Researcher: The binder covers a surface of RecT, from Pseudomonadota, made of strands, loops and neighbouring helices.

The target is: MQCAQLGLEPGGALGHAYLIPFDKRQKVNGRWETVSTEAQLIIGYRGMIDLARRSGQILSISVRTVHANDKFSYSYGLEETLEHSPCETGDRGELTHVYAVARLKDGGVQFEVMSRADVEKVRALSKAGSSGPWVDHFDEMAKKTVIRRLFKYLPVSIELQKAVVMDERAEAGLSQDNAACYHR

The starting minibinder is: MTLYEQAFRIMRRIVEASERGDRDEFIAAFEEYIYYLDAYEEDFPVSVREEFRNFADDEYRKFIVRERER

Structure prediction before any mutation:
């Protein structure tokens, strides 16, 4: 897949996605030939926010962690609610949830909440879930995870939808050699 | 280790992988750098953030050129 198809340029100064193609090459009749092509997307959640803003439909996006000592409640259904008051004193405790909220320019609001258990299920499917950023930067990986889920439900460009799918596959190792490993 | 020292360690890791043509190490180091920026970029002045992003862009471009010449 080409970066241009996603509306991305390599090396965006504000955390744009980086598409790393690599070809397996072999000598065939004295010439090097590509026998397979793989792509790896490297994107952070800030890069995902940047892609969403390119649609022109997003007023704001926020992503926050929730901890054991915070006041927090949410519900889905016909009357969707999300209320969060971070603990202001002492230790906030361990991360229990992560959520993302998008406010659209037309006045719409979309949010996604993931429990720690939900995040851990995603981590368990990751090829690098026991090393690298899941170990060293768990909160940031949780934020990336929930914003990826949120973006699947937003009425955004096809380019962002493709980037979300590619990022999920890279996390799971589906678009890479199974020997590949994420280091953090 | 300070935030600057952490950033420079990762940047050195990228540069060294690039210089020896170690594709797998470059990808791992580059990914570490992107996640580092997600976590800590806002702890730096704006001009420094721009320089950190320009570094990522420059190293990516050099890597892609090298990959096309293999």

Modeller: The binder's second and third helices lie across that surface. All structures here are computed, and whether a mutation helps, harms or preserves binding is likewise calculated, not measured. Each design is compared with the parent sequence, the best so far.

Researcher: Binder F30, in helix 2, rests against the target's strand residues Y18 and I42. Does F30→Y make the binder stickier?

Modeller: No, it is predicted to be far less sticky. No reliable bound arrangement emerges, perhaps because this hydrophobic contact cannot accommodate a hydroxyl.

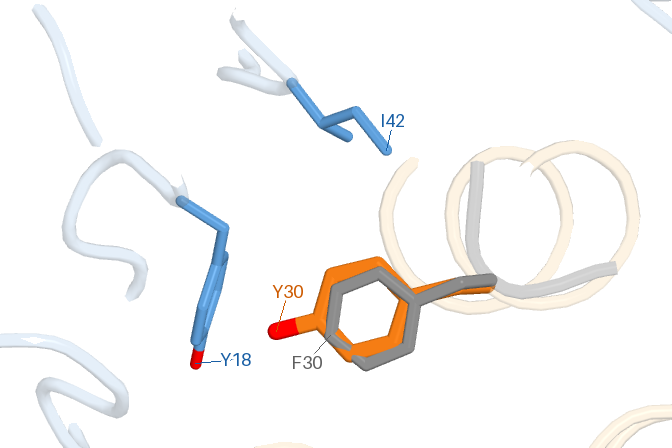
F30→Y overlaid on the parent's pose beside target Y18 and I42, with the old side chain gray, the new orange and target residues blue. Throughout, dashed lines are the polar contacts of just the one model drawn; the text goes by what most predictions agree on, which may be fewer bonds.

Researcher: E67, in helix 3, only grazes target P21. How does E67→W affect the bound state?

Modeller: It is predicted to be stabilised, so W67 is carried forward. The indole lies against target P21 and T37, probably burying more surface than glutamate can. Binder R70 also gains a salt bridge with target D23.

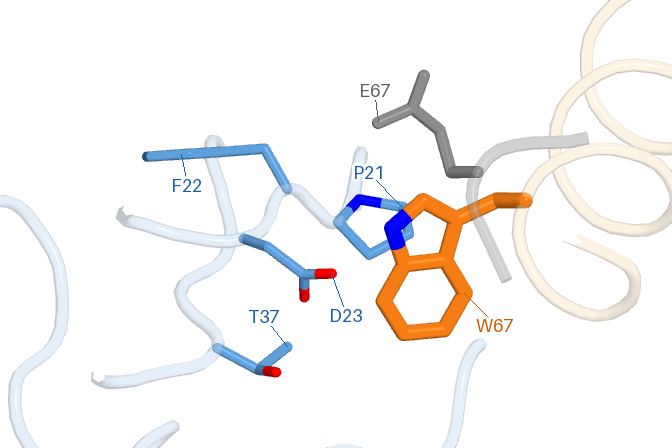
E67→W with target P21, F22, D23 and T37.

Researcher: In helix 2, L37 brushes target R46, while D38 contacts target G44 and hydrogen-bonds with Y45 and R46. How does L37→M/D38→K change affinity?

Modeller: It probably lowers it greatly, and the binder finds no convincing placement. Lysine may be repelled by target R46, but the two mutations cannot be separated.

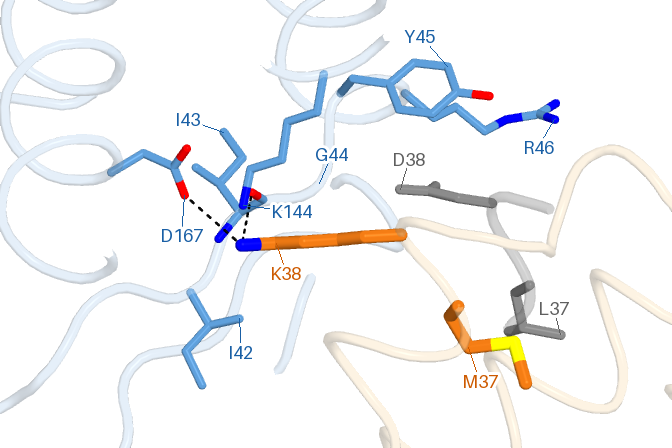
L37→M/D38→K near target G44, Y45, R46 and K144.

Researcher: E31, in helix 2, touches target I42. How does E31→Q compare with the parent in affinity?

Modeller: The prediction matches the parent closely. Glutamine keeps that contact, suggesting the charge matters little. E31 stays.

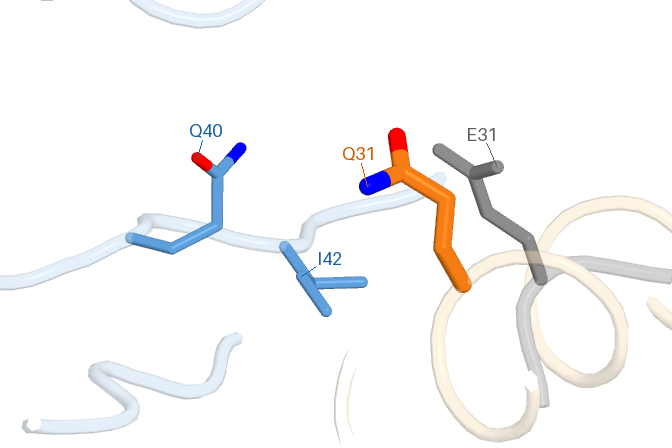
E31→Q with target Q40 and I42.

Researcher: D38 holds the target's G44–R46 stretch, where a loop enters a helix. Where does D38→E stand relative to the parent?

Modeller: Behind it in predicted binding. Glutamate bonds to the backbone of target Y45 and R46, but the hydrogen bonds from its own backbone disappear. The extra carbon may spoil the spacing.

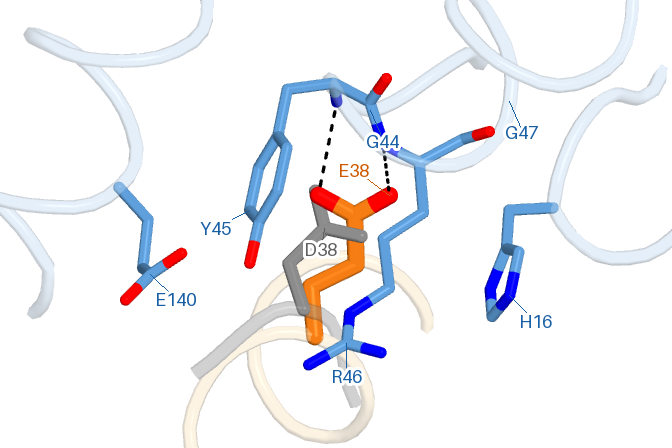
D38→E with target G44, Y45 and R46.

Researcher: Back at F30, against target Y18 and I42, does F30→W make the binder stickier?

Modeller: No, less sticky in the model, although tryptophan touches both residues. Taken with the tyrosine result, this suggests a space that suits a plain phenyl ring.

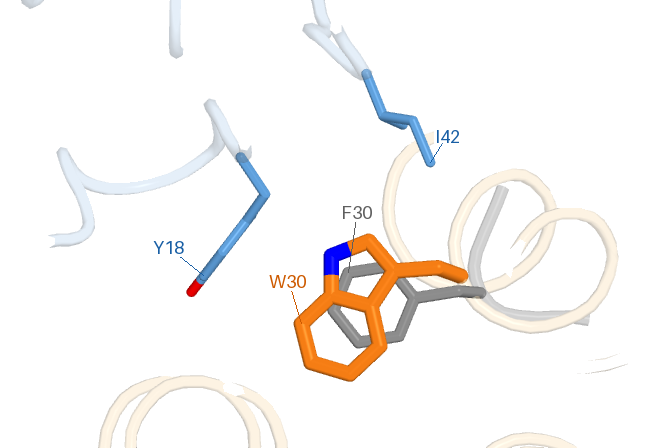
F30→W with target Y18 and I42.

Researcher: A39, in helix 2, touches target E140, and D57, in helix 3, hydrogen-bonds to target Y18. What does A39→D/D57→E do to the bound state?

Modeller: It is predicted to be destabilised. D39 bonds to target H137 but puts a negative charge beside E140, while E57 loses the bond to Y18. Either could contribute.

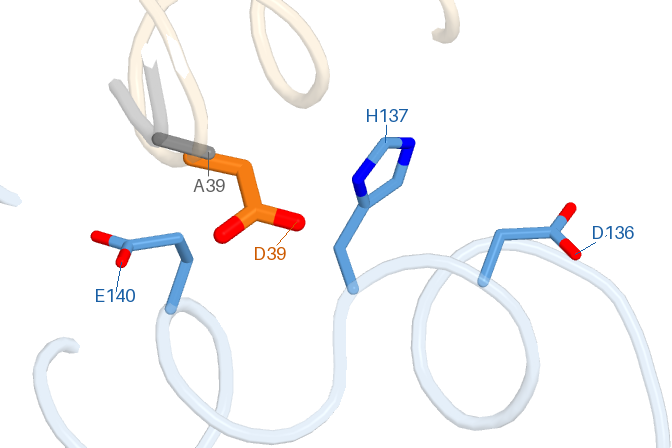
A39→D, from A39→D/D57→E, with target D136, H137 and E140.

Researcher: In helix 3, I64 sits against target P21, and R68 has no lasting target contact. How does I64→F/R68→A change affinity?

Modeller: It probably lowers it. F64 keeps target P21 and adds P10, while A68 remains out of contact. These contacts don't explain the decline.

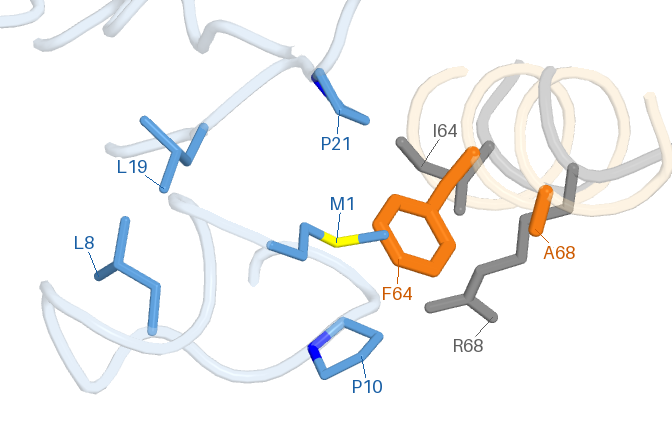
I64→F/R68→A near target P10, L19 and P21.

Researcher: I34, in helix 2, shares target Y18 and I42 with F30. How does I34→F compare with the parent?

Modeller: Its computed affinity falls short. The ring keeps both partners, but binder D38 loses its backbone hydrogen bond to target R46. The added bulk may shift the helix.

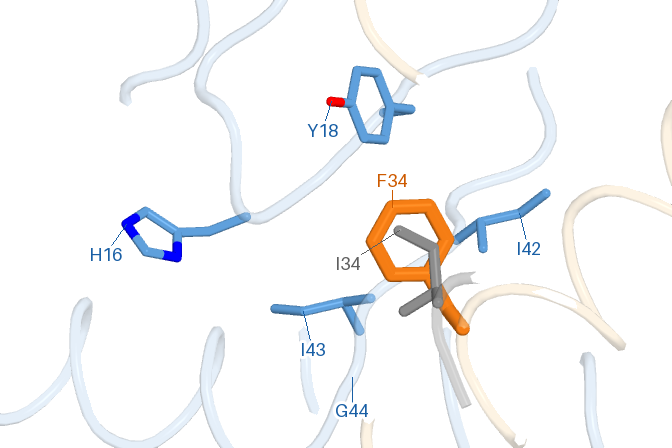
I34→F with target Y18, I42 and G44.

Researcher: Returning to A39, which touches E140 on a target helix, where does A39→R stand?

Modeller: Ahead of the parent in predicted binding, so R39 is kept. Arginine forms a salt bridge with E140, and binder E32 and Y35 gain contacts with target H137. Positive charge plausibly suits this acidic patch.

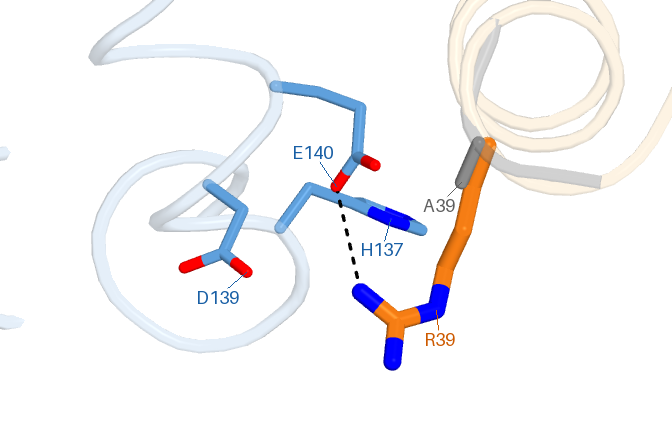
A39→R with target H137, D139 and E140.

Researcher: In helix 2, R23 leans on target F22, and E41 hardly reaches target R46. Does R23→V/E41→D make the binder stickier?

Modeller: Yes, it is predicted to be stickier, and both mutations join the parent. V23 retains F22, and D41 now sits against R46. Valine may suit the aromatic neighbour and aspartate the basic one, but neither can be credited alone.

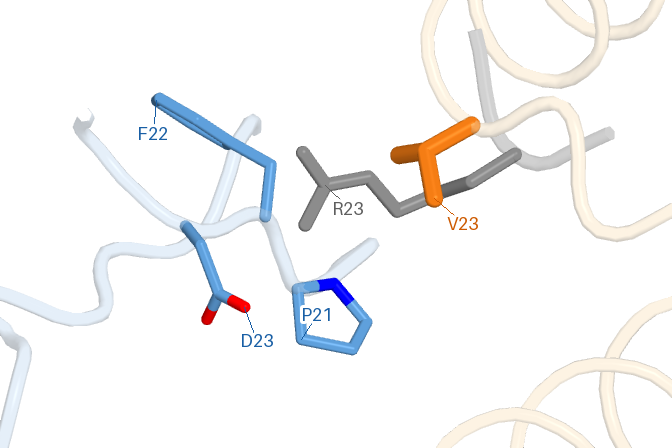
R23→V, from R23→V/E41→D, with target P21, F22 and D23.

Researcher: W67 now contacts target P21, T37, Y182 and R184, while its neighbour R68 skims target P10, G11 and H183. How does W67→E/R68→W affect the bound state?

Modeller: The prediction has it destabilised. E67 makes only a backbone hydrogen bond to target R184, while W68 covers P21, F22, D23, T37 and R184. A tryptophan one position along apparently cannot compensate, consistent with the earlier gain at 67.

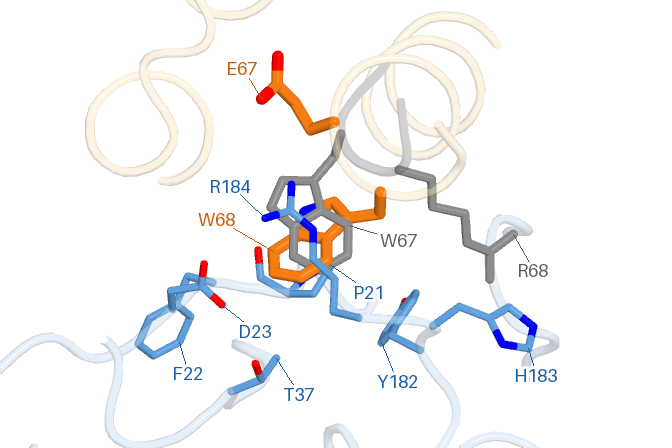
W67→E/R68→W with target P21, F22, D23, T37 and R184.

Researcher: D38 still hydrogen-bonds with target Y45 and R46. How does D38→I change affinity?

Modeller: It probably lowers it sharply. Isoleucine touches target G44, Y45 and R46, but all the hydrogen bonds from position 38 vanish. Alongside the glutamate result, this suggests a need for both polarity and short reach.

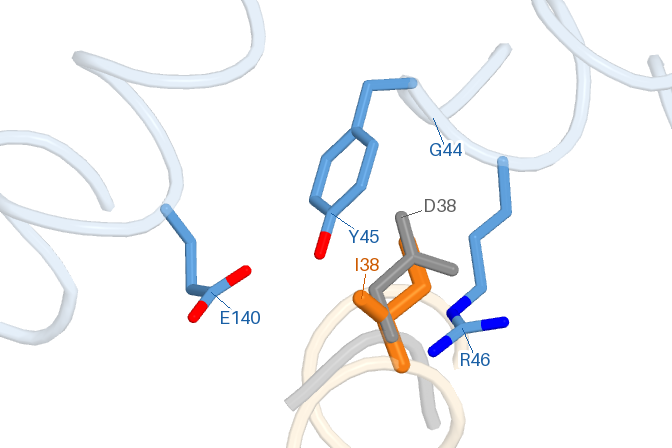
D38→I with target G44, Y45, R46 and E140.

Researcher: D57 touches target A13 and hydrogen-bonds to Y18. How does D57→L compare with the parent?

Modeller: Predicted affinity is about the same, so D57 stays. Leucine only brushes those two residues, implying that the hydrogen bond is dispensable here.

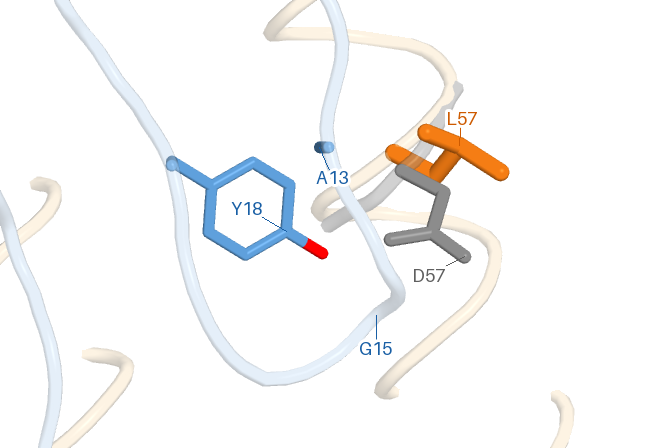
D57→L with target A13, G15 and Y18.

Researcher: D41 lies against target R46. Y60, in helix 3, contacts target G11–A13 and Y18–I20, and hydrogen-bonds to Y182 and the backbone of G12 and L19. Where does D41→Y/Y60→V stand?

Modeller: Ahead in predicted binding, and both mutations are carried forward. Y41 keeps target R46, while V60 touches only Y18. A ring against arginine can be favourable, but the shrinking contacts don't explain the gain, and either mutation could be responsible.

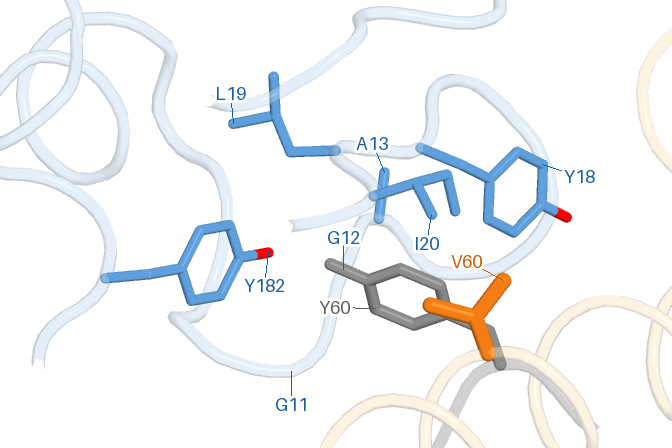
Y60→V, from D41→Y/Y60→V, with target G11–A13, Y18–I20 and Y182.

Researcher: Y4, in helix 1, has no persistent target contact, and D57 bonds to target Y18. Does Y4→K/D57→S make the binder stickier?

Modeller: No, far less sticky by prediction, with no dependable bound structure. Since leucine is tolerated at 57, losing that bond seems an insufficient explanation. Lysine might disturb the binder's fold, or serine weaken helix 3.

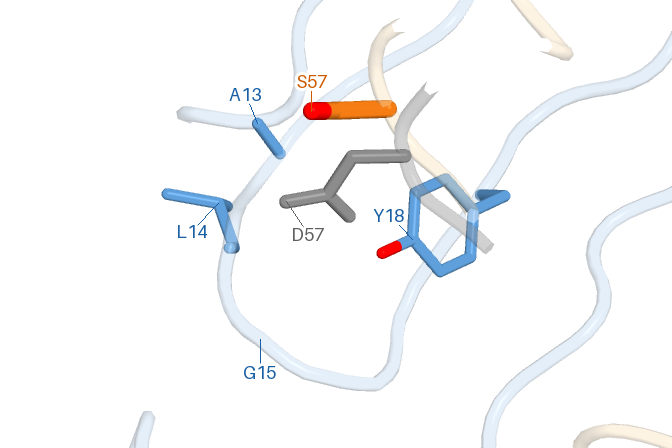
D57→S, from Y4→K/D57→S, with target A13, L14, G15 and Y18.

Researcher: Which design is best overall?

Modeller: The one carrying R23→V/A39→R/E41→Y/Y60→V/E67→W. It is predicted to bind far better than the start, with a confidently modelled interface.

Its sequence is: MTLYEQAFRIMRRIVEASERGDVDEFIAAFEEYIYYLDRYYEDFPVSVREEFRNFADDEVRKFIVRWRER

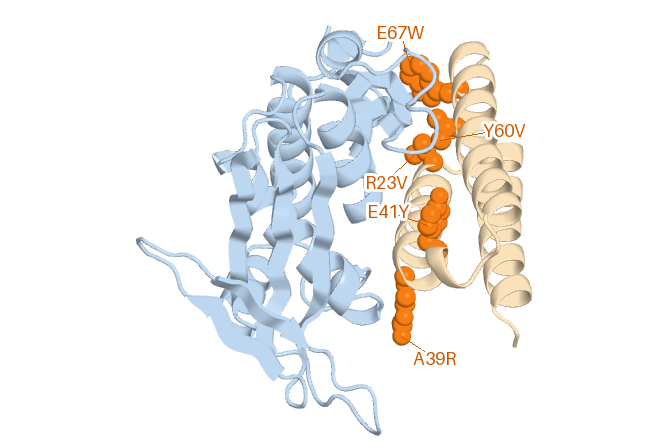
The final complex, with the target pale blue, the binder pale orange and side chains that differ from the start as orange spheres.

Researcher: What does this target want from a binder?

Modeller: The predictions favour phenylalanine at binder position 30 and isoleucine at 34 against target Y18 and I42, and aspartate at 38 to hydrogen-bond with target Y45 and R46. They also favour tryptophan at 67, over target P21 and T37, and arginine at 39 beside target E140, although its salt bridge is absent from the final model. Binder Y35, never varied, contacts target P133, H137, M141 and K144.

Binder V23, Y41 and V60 are supported only through paired mutations, while position 31 tolerates glutamine and 57 leucine. The predictions argue against larger rings at 30 or 34, a longer or nonpolar side chain at 38, and moving the tryptophan from 67 to 68.